# Mutating a nanobody against a Marivirga SiaC family protein

The target is the SiaC family regulatory phosphoprotein domain-containing protein from Marivirga.

Target sequence: MFRMSGTHQRPTVVIDIEKGFFEISGSSIPENPMDVFTPIFDHLNRYMEDPCPVTELHFRLDYFNTSTSKLMLDMIHKMESIKEQNGKDVKIKWFYREADDDMMEIGEDFANLCRLPIEIIPYS

Starting nanobody, numbered sequentially along the chain: EVQLVESGGGLVQAGGSLRLSCAASGSIFDDDKMGWYRQAPGKQRVVVASILGGSFTNYSNSVKGRFTISRDNAKNTVYLQMNSLKPEDTAVYYCWLFPDIRNFYWGQGTQVTVSS

Co-folded model of the target and the binder:
Amino acid sequence: MFRMSGTHQRPTVVIDIEKGFFEISGSSIPENPMDVFTPIFDHLNRYMEDPCPVTELHFRLDYFNTSTSKLMLDMIHKMESIKEQNGKDVKIKWFYREADDDMMEIGEDFANLCRLPIEIIPYS
Amino acid sequence: EVQLVESGGGLVQAGGSLRLSCAASGSIFDDDKMGWYRQAPGKQRVVVASILGGSFTNYSNSVKGRFTISRDNAKNTVYLQMNSLKPEDTAVYYCWLFPDIRNFYWGQGTQVTVSS
């Protein structure tokens, strides 16, 4: 339903409210991170009023900065709220390029601090 | 290592207010993300509110409009103003600090009990 096409500095964002699907991909080093994340949070906050039985959040980032990581924590927190407060299933998936050990380790760091399991998935 | 100490919890009647404080043992910077979790008996810990910088805030839907998060970096302190309290707000409230993914800190918690 909603798509934000990425640039060198901004991620591609796909949001399908009817399927409960959220994906952020590409690179996220925006000088103004709220230009990217305000639309995402607007859609996600409305979605959380009546979430699908299963919600999927996919992180498929090649690169991102520290300000992006803090806003990704907010997205993960909203997923945890869907599970705990709405009683709906949530799946969080972290995709990393197979040779990118740093991205894999960052995914595991998020998984260690998150109450929900995060599936760490390599791709080529 | 940063230590976080919560205070301001207690027993309050439904409809009442409490203000939680969280003191950090070290400096807090504008780009540090901070917030509050709560854990009710028999439930998993969930986010209540978070703040980045002076004014970028997020709230869970269950507290939006009733709770306000704020921070005072000069005092190394984050606050949670809780108004219009309900029995379902009864929980242990934990302050947290996220400077980056590798450095996530939690306090020991403060009990909030809301009676009907």

All structures and outcomes here are computed, and none rests on a binding measurement.

## 1. P99A

The P99A mutant is predicted to be a stronger binder than the starting nanobody. In CDR3, Pro99 and Ala99 both only graze the target's Thr66 and Lys70, so contacts do not explain the gain. Removing the proline ring may let the loop settle more comfortably. This mutant becomes the running best.

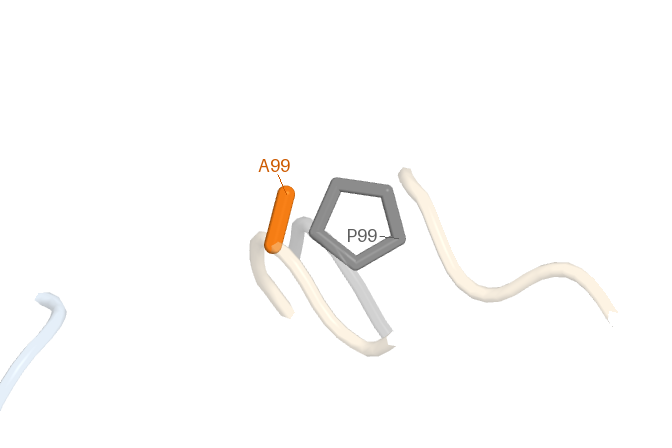
P99A with no target residue near enough to draw; close-ups show old side chains in gray, new ones in orange and target residues in blue. These views use one predicted model apiece and draw its polar contacts as dashes; the text counts only contacts that most of the models share.

## 2. Y59R+I101R

In silico, the affinity of Y59R+I101R falls far below that of the running best. Position 59 in CDR2 has no lasting target contact either way. Ile101 in CDR3 rests against the target's Asp109, Phe110 and Leu113, whereas Arg101 holds none of them and the nanobody shifts. A charge probably suits this largely hydrophobic patch poorly, though the two mutations are not tested separately.

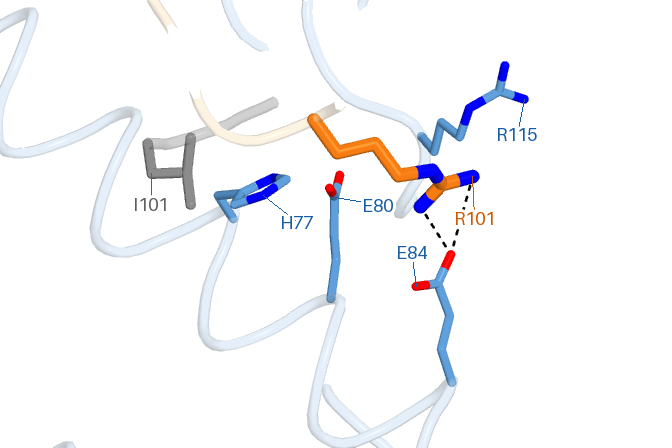
I101R, with the old binder overlaid on the new pose, and target residues His77, Glu80, Glu84 and Arg115.

## 3. F104P

F104P likely disfavors complex formation, and strongly. Pro104 in CDR3 still meets the target's Leu113, as Phe104 does, but contacts rearrange elsewhere: framework residues Tyr37 and Val46 lose their packing against the target's His77 and Glu84, respectively. Proline's constrained backbone may distort the base of the loop.

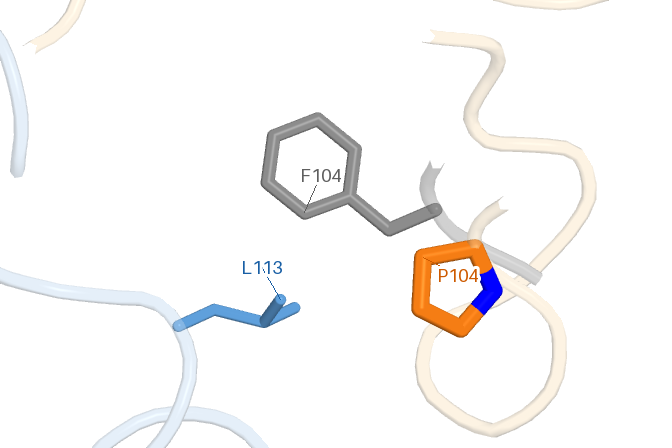
F104P beside target Leu113.

## 4. R102L

Once R102L is introduced, the nanobody is expected to become a weaker binder. Arg102 in CDR3 lies against the target's Asp109 and forms a salt bridge with it. Leu102 only brushes that residue and has no charge to pair with it, which probably explains the loss.

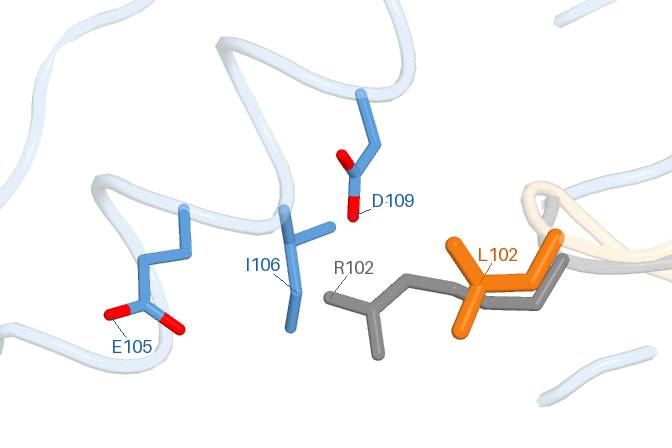
R102L with target Glu105, Ile106 and Asp109.

## 5. S50T

The sequence containing S50T is modelled to bind the target more loosely. Ser50 in CDR2 hydrogen-bonds to the target's Asp74, while Thr50 makes only glancing contact with Asp74 and His77. Threonine keeps a hydroxyl, but its extra methyl may prevent that group from lining up.

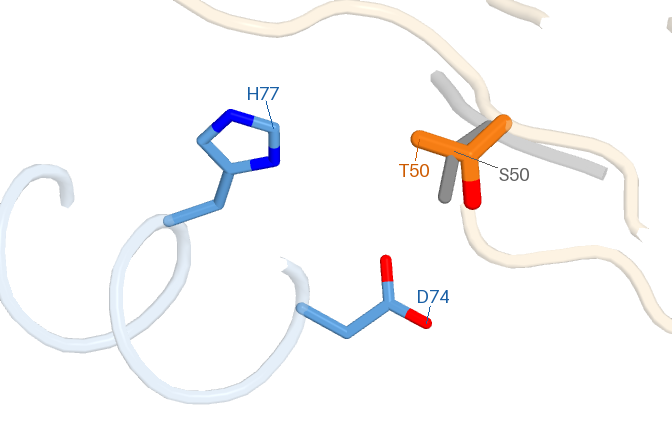
S50T with target Asp74 and His77.

## 6. S50G

The S50G mutant is predicted to be a weaker binder than the running best. Glycine has no side chain to bond with the target's Asp74, and nearby Leu52 and Phe56 lose their hold on the target's Lys70 and Phe41, respectively. Both substitutions at position 50 point to the value of a small, well-placed hydroxyl.

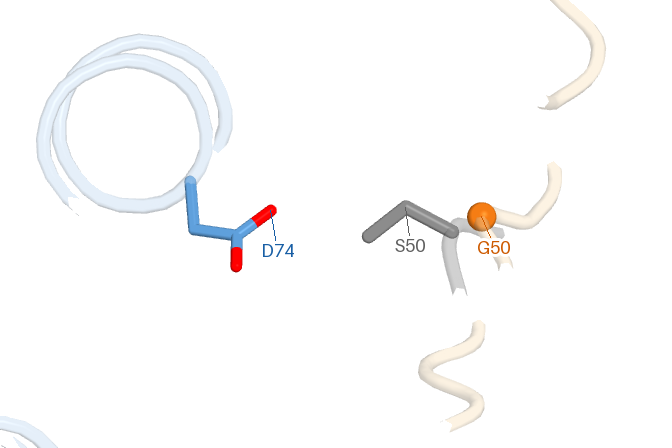
S50G with target Asp74.

## 7. D31W+F98I

In silico, the affinity of D31W+F98I declines sharply. In the running best, Asp31 in CDR1 holds the target's Lys70 through a backbone hydrogen bond and a salt bridge, and Phe98 in CDR3 covers the target's Ser69, Lys70 and Leu73. The mutant cannot be placed reliably on the target, so its contacts are unknown. Losing the charge, the ring or both could be responsible.

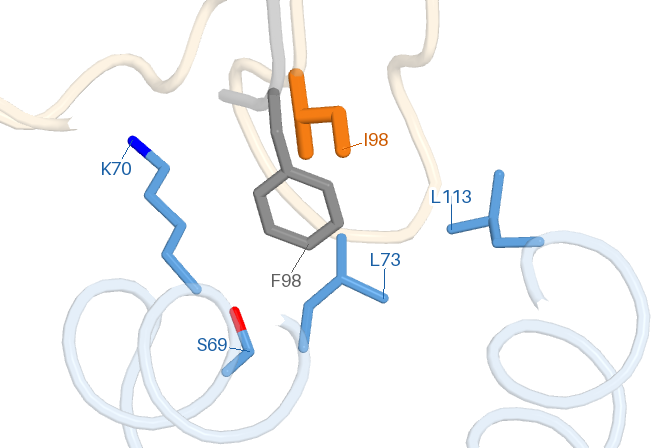
F98I with target Ser69, Lys70, Leu73 and Leu113.

## 8. D100Y

D100Y likely disfavors complex formation. Asp100 in CDR3 skims the target's Thr66, and the larger Tyr100 does little more, skimming the target's Ser69 as well. The ring finds no firm support, and these contacts leave the decline unexplained.

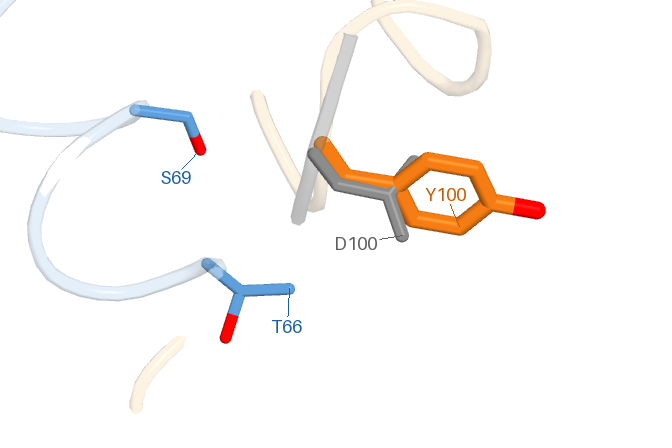
D100Y with target Thr66 and Ser69.

## 9. R102I

With R102I introduced, the nanobody is expected to bind more weakly. Like leucine, isoleucine gives up the salt bridge and scarcely reaches the target's Asp109. Neighboring Ile101 also loses contact with the target's Leu113. The two hydrophobic replacements suggest that the positive charge matters here.

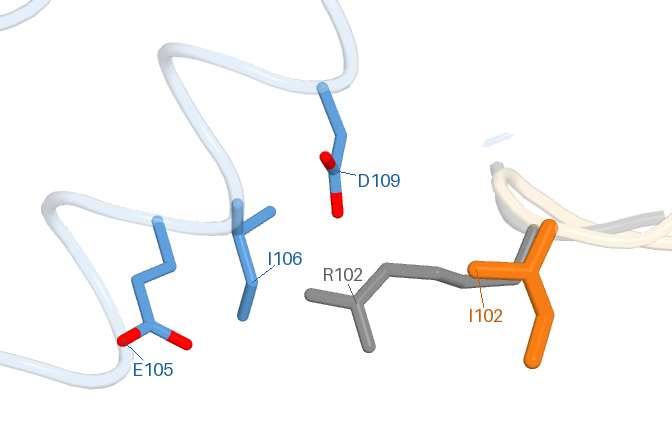
R102I with target Glu105, Ile106 and Asp109.

## 10. I101V+F104Y

The sequence containing I101V+F104Y is modelled to bind more loosely. Both CDR3 positions keep their target partners: Asp109, Phe110 and Leu113 for Val101, and Leu113 for Tyr104. Between them, Arg102 gains a salt bridge to the target's Glu105 but no longer lies snugly against Asp109. A smaller side chain or an added hydroxyl may worsen the fit, but neither mutation is isolated.

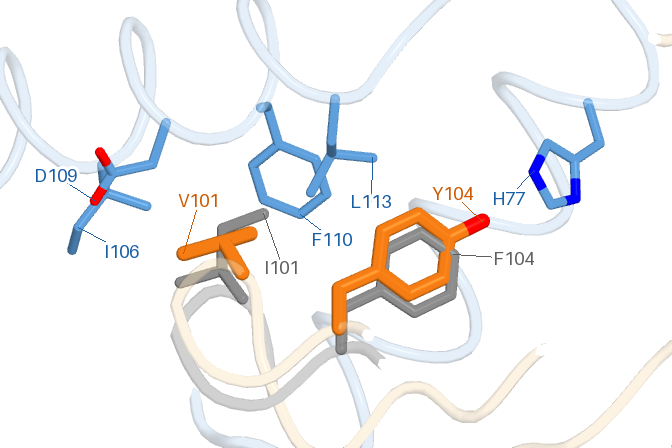
I101V+F104Y with target His77, Ile106, Asp109, Phe110 and Leu113.

## 11. W96T

The W96T mutant is predicted to be a weaker binder than the running best. Trp96, at the start of CDR3, spans the target's Leu73 and His77, while Thr96 keeps neither contact. Ile101 and Arg102 lose some packing too, suggesting that the large indole both fills space and supports the loop.

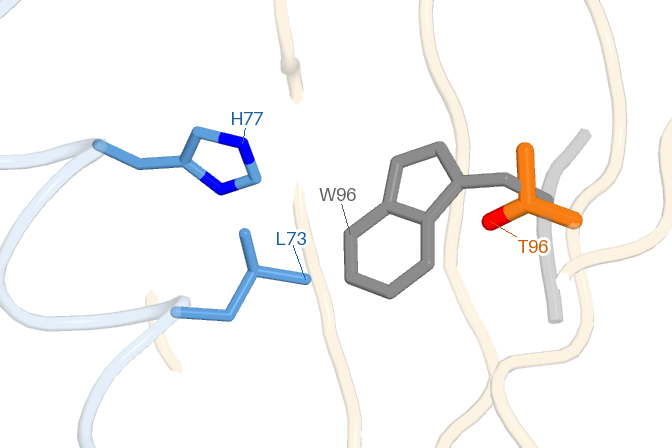
W96T with target Leu73 and His77.

## 12. K33L+G54P

In silico, the affinity of K33L+G54P improves over the running best. Lys33 in CDR1 forms a salt bridge with the target's Asp74 but also lies against the target's like-charged Lys70. Leu33 trades that bridge for packing against Lys70, Leu73 and Asp74, while Trp96 loses its Leu73 contact.

Position 54 in CDR2 makes no sustained target contact as glycine or proline. Leucine may relieve repulsion and proline may stiffen its loop, but the credit cannot be divided. Both mutations are carried forward with P99A.

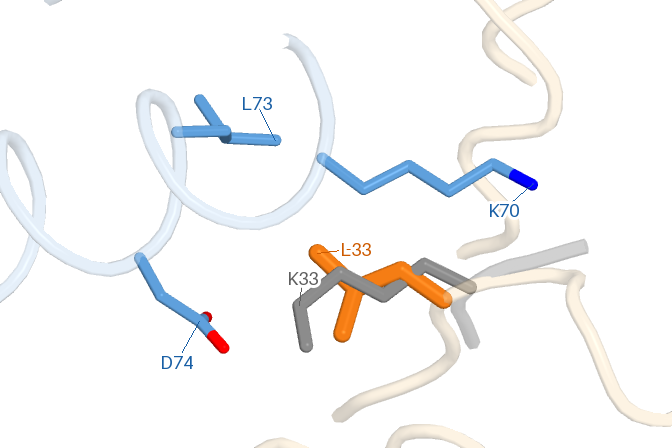
K33L with target Lys70, Leu73 and Asp74.

## 13. F98V

F98V likely disfavors complex formation by a wide margin. Of the target's Ser69, Lys70 and Leu73, all covered by Phe98, valine retains only Leu73. The Asp31 salt bridge to target Lys70 and the Tyr37 hydrogen bond to target His77 also disappear. The ring appears to brace the surrounding interface, consistent with the result for D31W+F98I.

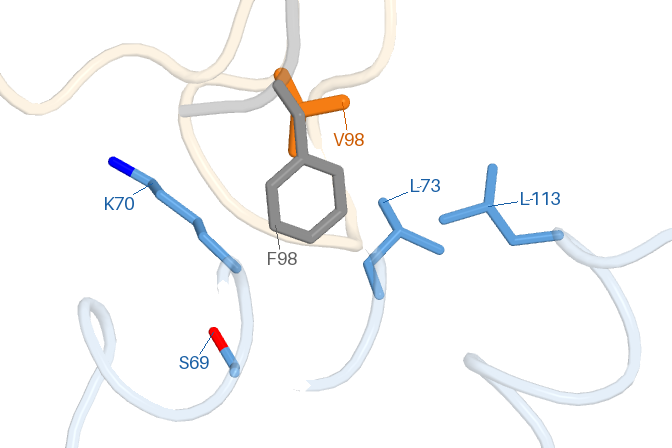
F98V with target Ser69, Lys70, Leu73 and Leu113.

## 14. I28V

Once I28V is introduced, the nanobody is expected to become a tighter binder. Neither residue at this CDR1 position stays in contact with the target, although Leu52 now rests against the target's Lys70. Any benefit is presumably indirect, and the contacts do not establish its cause. I28V joins the running best.

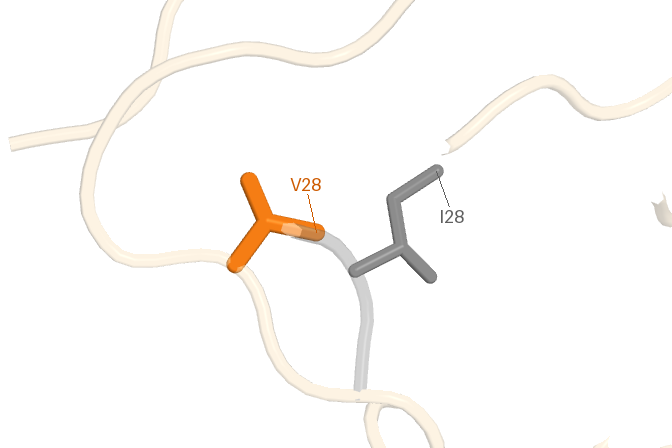
I28V, with no target residue near enough to draw.

## 15. F56Y

The sequence containing F56Y is modelled to bind more loosely. Tyr56 in CDR2 meets the same target residues as Phe56: Met34, Phe41 and Leu71. Its hydroxyl may be unwelcome in this hydrophobic patch. Farther away, framework residues Gln44 and Arg45 lose their hydrogen bonds to the target's Arg115.

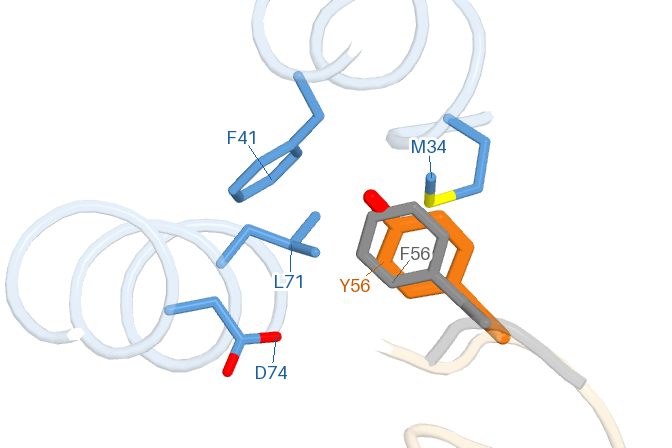
F56Y with target Met34, Phe41, Leu71 and Asp74.

## 16. F56A+Y59G

The F56A+Y59G mutant is predicted to be a weaker binder than the running best. Ala56 cannot reach the hydrophobic patch, and Gly59 gives up tyrosine's light contact with the target's Lys78. Between them, Asn58 loses its contact with target Phe41 and its hydrogen bond to target Asp74. The missing Phe56 ring is a plausible cause, though glycine may also loosen CDR2.

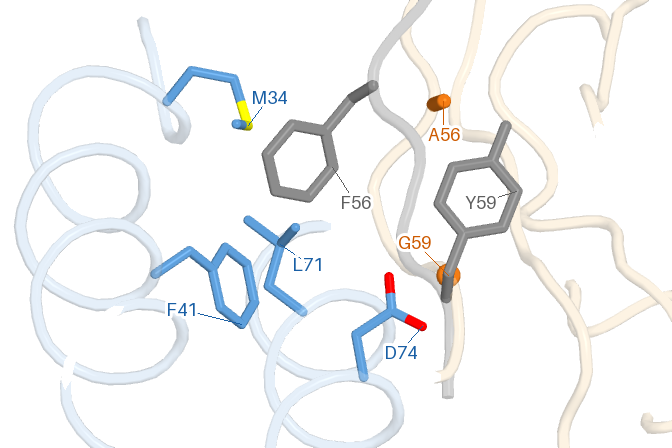
F56A+Y59G with target Met34, Phe41, Leu71 and Asp74.

## 17. F56L

In silico, the affinity of F56L declines relative to the running best. Leu56 keeps contact with the target's Met34 but not Phe41 or Leu71. Taken with tyrosine and alanine, this suggests that the patch needs both the reach of a ring and a fully nonpolar side chain.

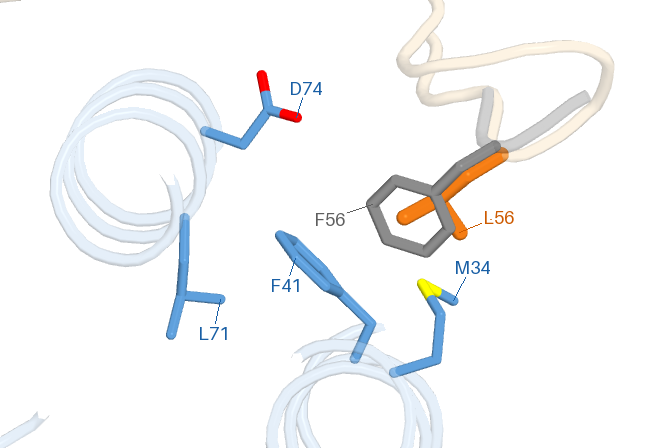
F56L with target Met34, Phe41, Leu71 and Asp74.

## 18. L52V

L52V likely disfavors complex formation. Leu52 in CDR2 nestles against the target's Lys70 and Leu71, whereas Val52 only grazes them. Valine is similarly hydrophobic but probably too short to fill the space.

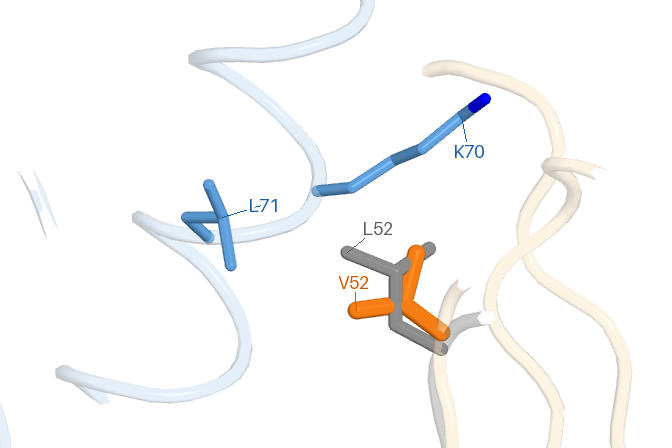
L52V with target Lys70 and Leu71.

## What the target wants from a binder

The best design is mutant 14, I28V+K33L+G54P+P99A. It is predicted to bind far better than the starting nanobody, with a confidently modelled interface.

Final sequence: EVQLVESGGGLVQAGGSLRLSCAASGSVFDDDLMGWYRQAPGKQRVVVASILGPSFTNYSNSVKGRFTISRDNAKNTVYLQMNSLKPEDTAVYYCWLFADIRNFYWGQGTQVTVSS

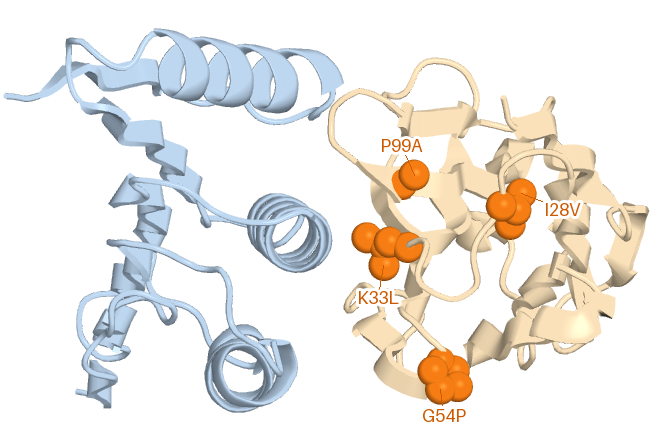
The final complex, with the target in pale blue, the nanobody in pale orange and side chains that differ from the start as orange spheres.

The predictions favor well-fitted nonpolar side chains against the target's helices. Phe56 covers target Met34, Phe41 and Leu71, while Phe98 covers target Ser69, Lys70 and Leu73. Leu52 and Leu33 also border target Lys70, Trp96 rests on target His77, and Ile101 and Phe104 share target Leu113.

They also favor precise polar partners: a small hydroxyl at position 50 for the target's Asp74, and a positive charge at 102 for its Asp109. The final model additionally pairs Asp31 with target Lys70, Asn58 with target Asp74 and Lys78, Tyr37 with target His77, and Gln44 and Arg45 with target Arg115, though none is tested alone.

The changes to avoid, on these predictions, are shrinking side chains at 52, 56, 96 or 98, adding a hydroxyl at 56, replacing Ser50 or Arg102, and placing tyrosine at 100 or proline at 104. Arginine at 101 is also suspect. The favored mutants leave these positions intact, altering residues with little or no target contact and, in one paired change, placing leucine instead of lysine beside the target's Lys70.